The target is cytochrome C.

Target sequence: MRLSMLVILMGLCVLPAQAQPPAPPPDHRQMVEMPELQRELLRQEMQEHLIAYQRILDHLSRGEIAEAGDFAEQTMGVSTMGKHREITQGMGPGRFMPAGMRQMAFTMHETASEFAQVAQEEDMPKALRALHELTSTCVGCHMSFRTR

Starting binder sequence: DDDEEELEEIIRLAEKIRDGDASEEDWRKFWWLFWQYMKRKRGDDPEYRELMSKYYANTDREYYNRLLSFLESLR

All structures and changes in binding described here are computed predictions, not measurements.

Round 1. What do R49→P and S53→R do in the binder's helix 3? R49 lies against target F106 and forms a salt bridge with target E110, while the S53 backbone hydrogen-bonds to target R102.

Prediction: The variant ranks far worse than the start. P49 touches only target Q103, and R53 meets target A99, R102 and Q103. Likely costs are the lost salt bridge, proline straining the helix, and repulsion from R102.

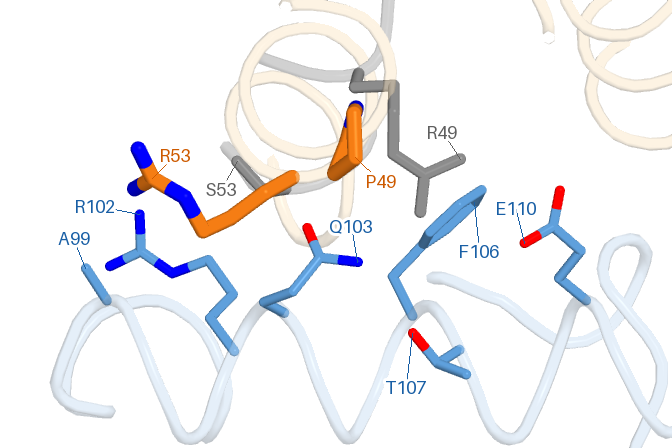
Binder mutations S53→R and R49→P (old side chains gray, new ones orange) with target R102, Q103, F106 and E110 (blue). In every panel, a dashed line is a polar contact in that particular model; a bond that most other predictions lack is treated as absent in the text.

Round 2. How does the binder fare with W27→L in helix 2 and D60→W in a loop? W27 rests on target G82 and R85 and hydrogen-bonds to the target's M81 backbone; D60 has no lasting contact.

Prediction: It ranks far worse, with no reliable placement on the target. Leucine cannot supply tryptophan's side-chain hydrogen bond, which may contribute.

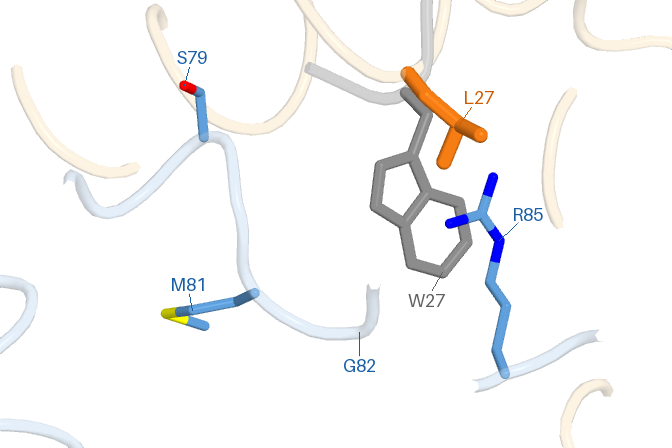
W27→L, overlaid on the earlier pose, with target M81, G82 and R85.

Round 3. What if helix 3 takes Y48→E and A57→L? Y48 lies against target F106, and A57 grazes target G90 and R95.

Prediction: This ranks far worse. L57 reaches target R95, but E48 holds no steady contact. Removing an aromatic partner of target F106 may be the cost, although binder S53 and Y55 now touch that ring.

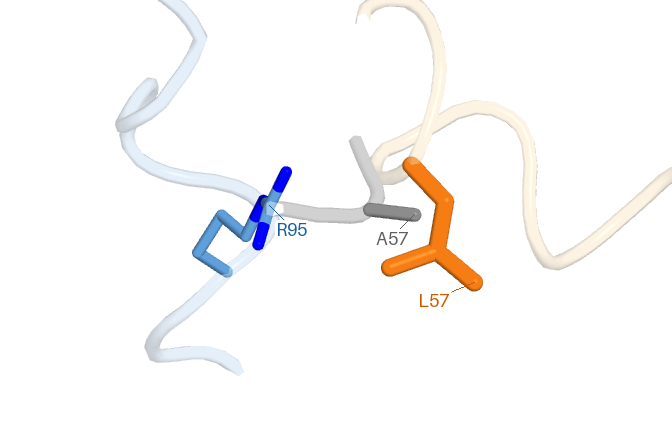
A57→L beside target R95.

Round 4. What follows from M52→S and S53→Q in helix 3? M52 touches target F106, and the S53 backbone bonds to target R102.

Prediction: The pair ranks better and is carried forward as the best design so far. S52 still touches target F106, Q53 lies across target Q103 and F106, and binder Y55 gains contact with target G82. Glutamine's uncharged reach may help, as may the room left by the smaller serine.

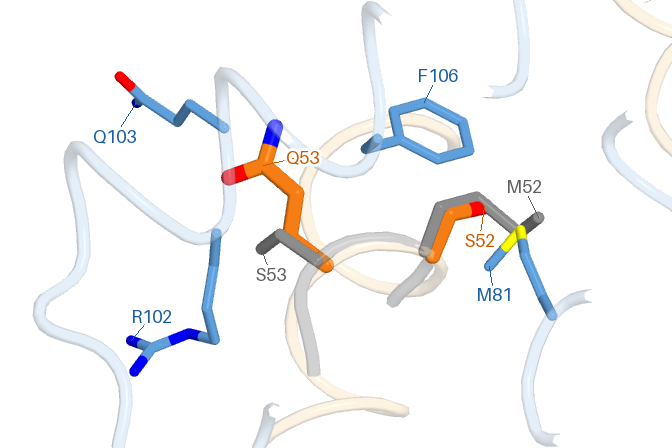
S53→Q and M52→S with target M81, R102, Q103 and F106.

Round 5. How do W32→K in helix 2 and Q53→F compare? W32 sits against target E73, and Q53 against target Q103 and F106.

Prediction: They rank worse than the best design so far. K32 still touches target E73, while F53 meets target A99, R102 and Q103 but leaves F106. Binder R49 also loses a hydrogen bond to target T107, suggesting that the ring unsettles helix 3.

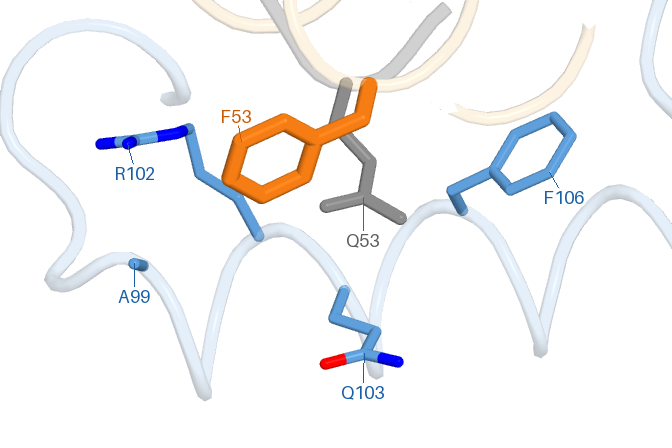
Q53→F with target A99, R102, Q103 and F106.

Round 6. What about W31→F and Q36→N in helix 2, plus R49→T? W31 covers target M81, Q36 grazes target Q117, and R49 engages target F106, T107 and E110.

Prediction: The ranking is far worse. F31 keeps target M81 and N36 bonds to target Q117, but T49 retains only target F106, and binder W27 loses its hydrogen bond. The missing polar links plausibly outweigh the new one.

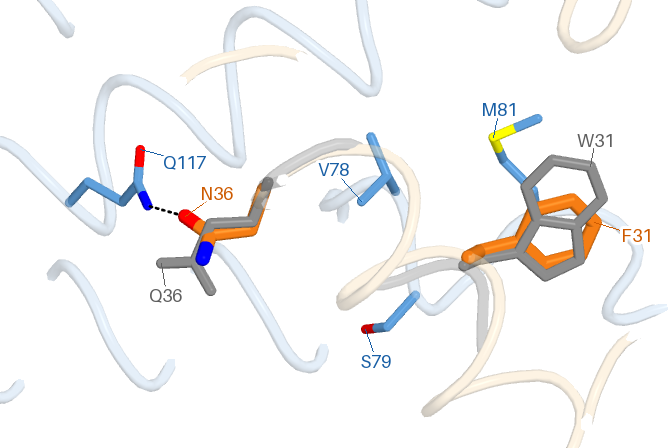
W31→F and Q36→N with target V78, S79, M81 and Q117.

Round 7. What happens with W35→Y in helix 2 and Y56→F in helix 3? W35 spans target V78, E110, S113, E114 and Q117; Y56 touches target G94 and R102.

Prediction: The design ranks worse. F56 adds contacts including target M81, F106 and H109. Y35 hydrogen-bonds to target E114 but leaves E110 and Q117, so losing tryptophan's broad face may outweigh the gains.

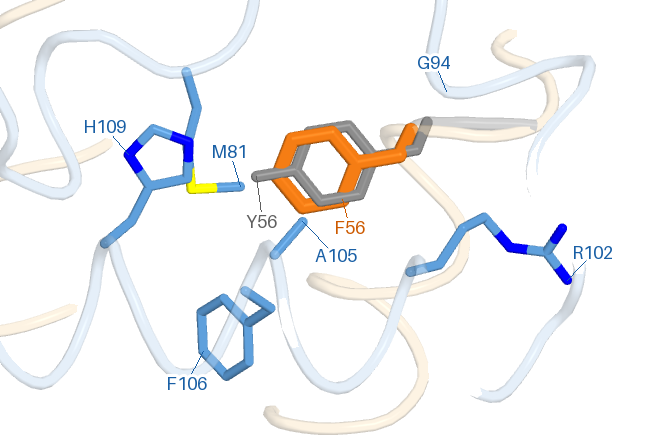
Y56→F with target M81, G94, R102, F106 and H109.

Round 8. What happens with W27→Y, Y56→L and, in helix 4, R66→K? W27 touches target R85 and bonds to the target's M81 backbone, Y56 meets target G94 and R102, and R66 has no steady contact.

Prediction: The design ranks better, and all three mutations join the best design so far. Y27 keeps target R85 without the hydrogen bond, and K66 stays off the interface. L56 nestles among target M81, R102, A105 and F106, bonding backbone to backbone with target R95. Leucine may suit this largely nonpolar patch, but its effect is not isolated, and F56 made similar contacts.

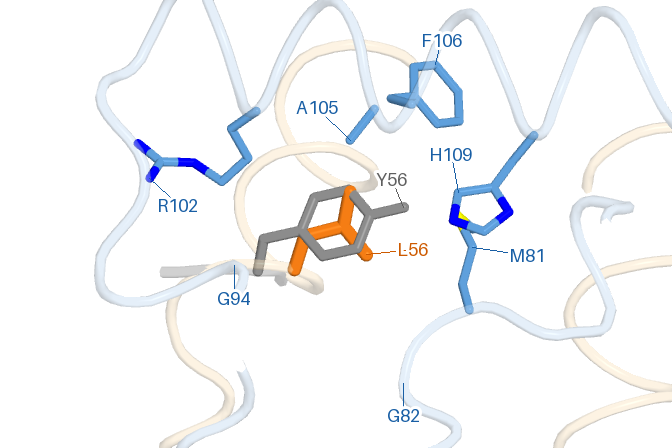
Y56→L with target M81, R102, A105 and F106.

Round 9. Do R28→K in helix 2 and N65→Q in helix 4 change anything? R28 touches target S79 and hydrogen-bonds to the target's Q74 backbone; N65 has no regular target partner.

Prediction: The rank is about the same, so neither is kept. K28 holds target S79 without the bond, which therefore seems dispensable. Q65 gains no contact.

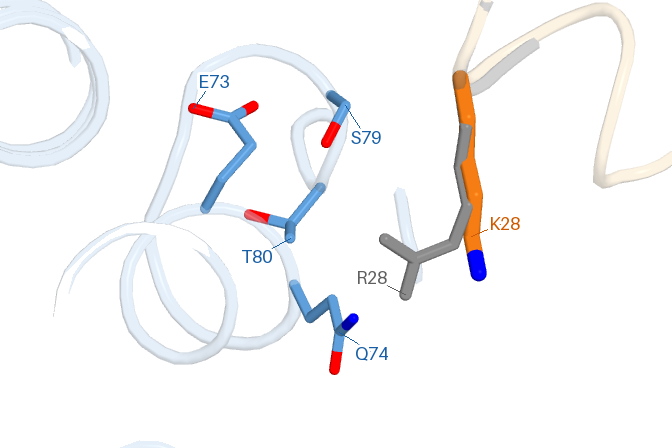
R28→K with target E73, Q74, S79 and T80.

Round 10. What if R28→K comes with the loop mutation T59→S? R28 contacts target Q74 and S79, while T59 only brushes target G90.

Prediction: Again the rank hardly moves. K28 rests on target S79 and S59 still brushes target G90, suggesting that threonine's methyl group adds little.

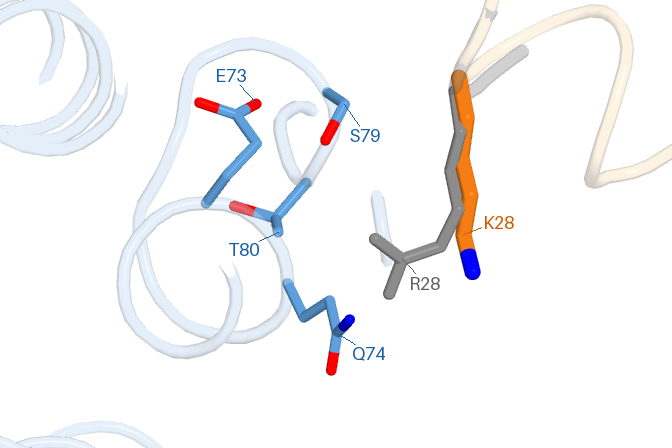
R28→K near target Q74 and S79.

Round 11. How does helix 2 respond to W31→E and K39→H? W31 covers target M81, and K39 makes a salt bridge with target E114 and a hydrogen bond with target Q117.

Prediction: The variant ranks far worse, and its position on the target is uncertain. Glutamate is probably a poor partner for nonpolar methionine, while the shorter, mostly neutral histidine is unlikely to preserve the salt bridge.

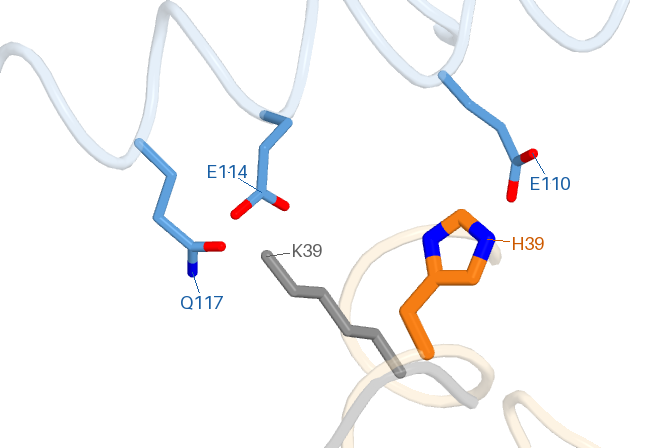
K39→H, overlaid on the earlier pose, with target E110, E114 and Q117.

Round 12. Where do Y27→H and Q53→F lead? Y27 leans on target R85, and Q53 on target Q103 and F106.

Prediction: Together they rank far worse. Both new residues keep those partners, and H27 adds a hydrogen bond to target R85, so the contacts do not explain the drop.

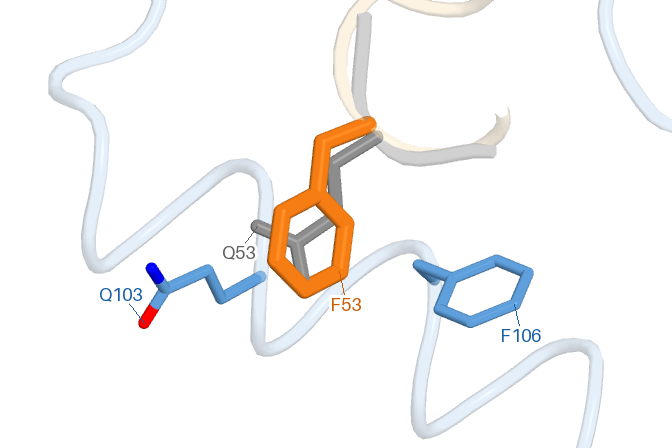
Q53→F with target Q103 and F106.

Round 13. What does E15→R in helix 1 do alongside R28→K and T59→S? E15 has no stable contact, R28 meets target Q74 and S79, and T59 skims target G90.

Prediction: The ranking is essentially unchanged. K28 and S59 behave as before, and R15 finds no target partner, probably why the charge reversal is tolerated.

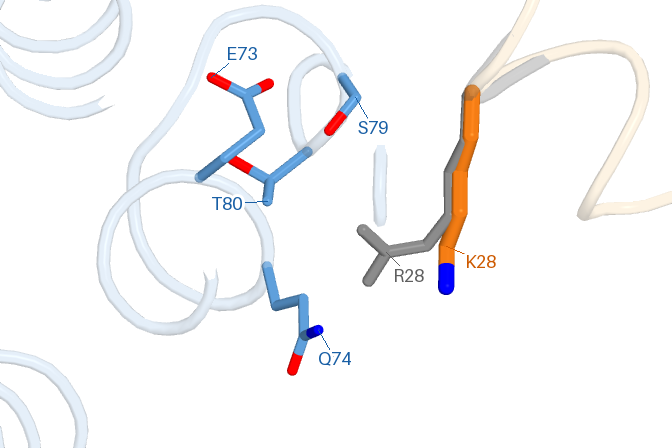
R28→K beside target E73, Q74, S79 and T80.

Round 14. How about W32→R with T59→S? W32 lies against target E73, and T59 skims target G90.

Prediction: This ranks about level with the best design so far, which stays in place. R32 only grazes target E73, V78 and S79, S59 still skims target G90, and binder K39 loses its salt bridge. Neither that bridge nor the W32 ring appears essential.

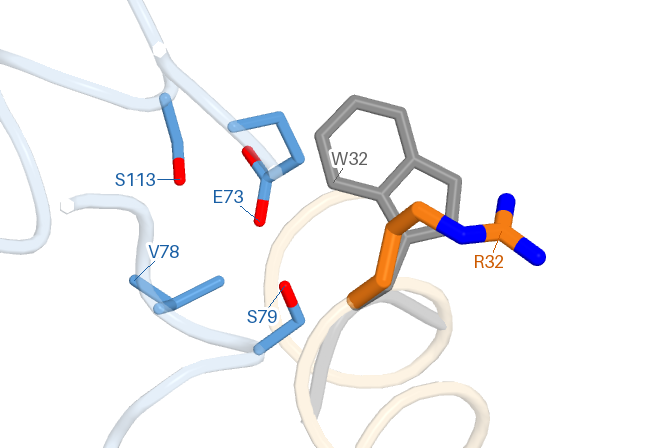
W32→R with target E73, V78, S79 and S113.

Round 15. What comes of E24→M in helix 2, with R49→I and A57→Y? E24 forms a salt bridge with target R85, R49 pairs with target E110 and touches F106, and A57 meets target R102.

Prediction: The trio ranks far worse, and no dependable bound arrangement emerges. Removing the charges behind both salt bridges is a likely cause, though tyrosine could also crowd position 57.

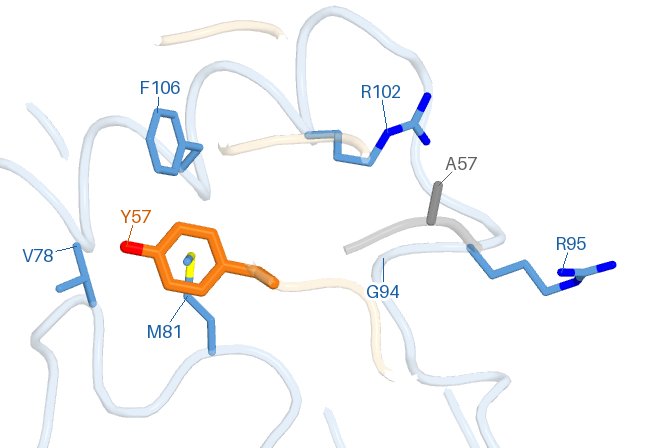
A57→Y, overlaid on the earlier pose, with target G94, R95, R102 and F106.

Round 16. What is the effect of E24→D, L56→Y and the loop mutation N58→F? E24 pairs with target R85, L56 fills the patch around target M81 and F106, and N58 hydrogen-bonds to target R95.

Prediction: The result ranks far worse. D24 keeps the salt bridge, but Y56 touches only target R102 and F58 scarcely reaches target R95. Poorer packing and the lost hydrogen bond may both contribute.

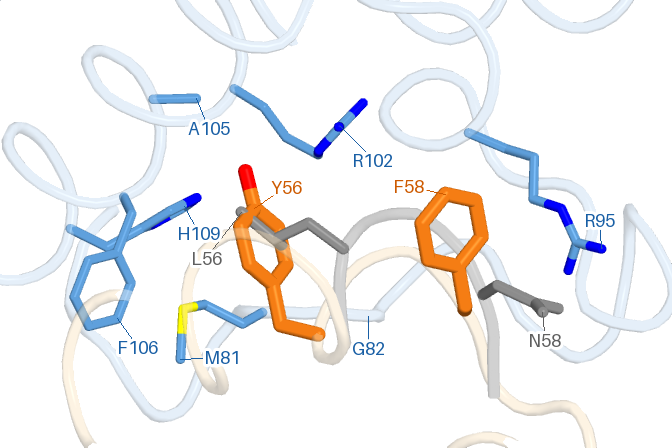
L56→Y and N58→F with target M81, R95, R102 and F106.

Round 17. How do K39→L and L56→Q fare? K39 bonds to target E114 and Q117, while L56 sits among target M81, R102, A105 and F106.

Prediction: They rank far worse, leaving the binder without a well-defined docking position. Both swaps plausibly mismatch their surroundings, putting a nonpolar group beside polar partners and an amide in a largely nonpolar patch.

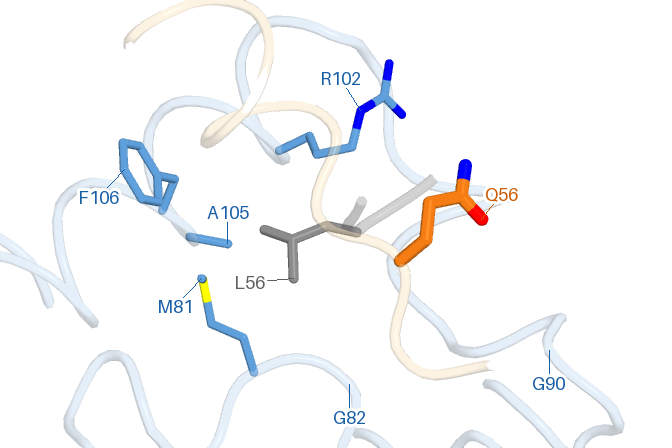
L56→Q, overlaid on the earlier pose, with target M81, R102, A105 and F106.

Round 18. What do E24→D, Q36→N and S52→V bring? E24 pairs with target R85, Q36 grazes target Q117, and S52 touches target F106.

Prediction: This combination ranks worse. V52 adds target M81 and N36 bonds to target Q117, but D24 loses the salt bridge and sits near the negative target E86. Binder Q53 and L56 lose target F106 and A105 respectively, so repulsion and shifted packing are both possible causes.

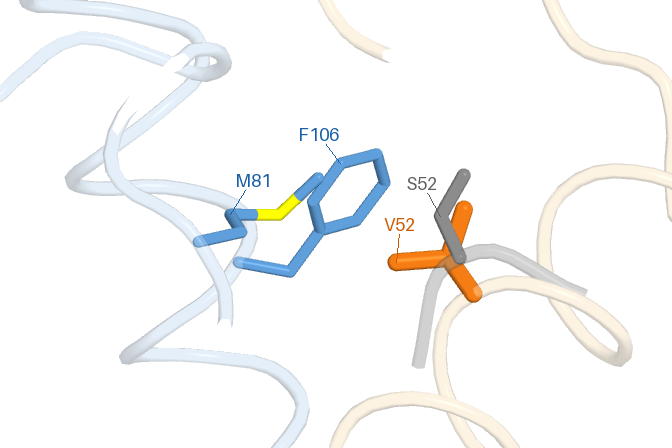
S52→V with target M81 and F106.

Round 19. What if E24→R joins Q53→R and Y55→W in helix 3? E24 pairs with target R85, Q53 touches target Q103 and F106, and Y55 rests on target M81 and G82.

Prediction: The variant ranks far worse. R24 moves to target K83, R53 keeps only target Q103, and W55 meets target M81, F106 and R102. Binder L56 loses target M81 and its backbone bond to target R95. That disturbance and the missing salt bridge probably outweigh the added contacts.

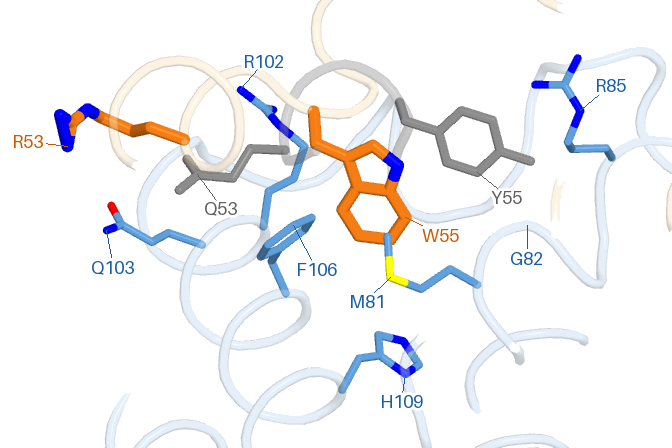
Y55→W and Q53→R with target M81, R102, Q103 and F106.

The best design overall comes from round 8. It carries W27→Y, M52→S, S53→Q, Y56→L and R66→K, ranks better than the start, and has a confidently predicted interface.

Final binder sequence: DDDEEELEEIIRLAEKIRDGDASEEDYRKFWWLFWQYMKRKRGDDPEYRELSQKYLANTDREYYNKLLSFLESLR

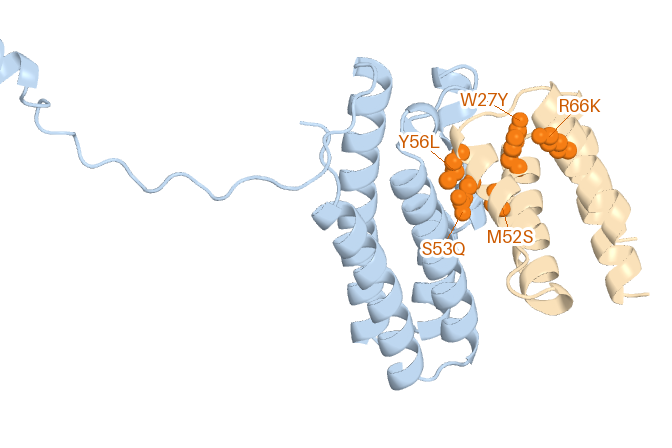
The final complex, with the target pale blue, the binder pale orange and side chains changed from the start as orange spheres.

The predictions favor a binder whose helices 2 and 3 cover target M81 and F106. Binder W31 and Y55 lie on the methionine, Y48, R49, a small S52 and an uncharged Q53 surround the phenylalanine, and a nonpolar L56 touches both. Nearby, the binder's broad W35 ring spans target V78 and the surface from E110 to Q117.

Around this core, the predictions favor complementary polar groups: acidic E24 for target R85, which Y27 also touches, basic R49 for target E110, a long polar K39 near target E114 and Q117, and N58 to hydrogen-bond with target R95. Binder positions 15, 28, 32, 59 and 65 tolerate the substitutions tried.

Because mutations came in groups, individual warnings are inferences. The predictions lean against removing the binder's charges at 24 and 49, replacing its aromatic residues at 31, 35 and 48, placing arginine or phenylalanine at 53, and using a polar or aromatic side chain at 56.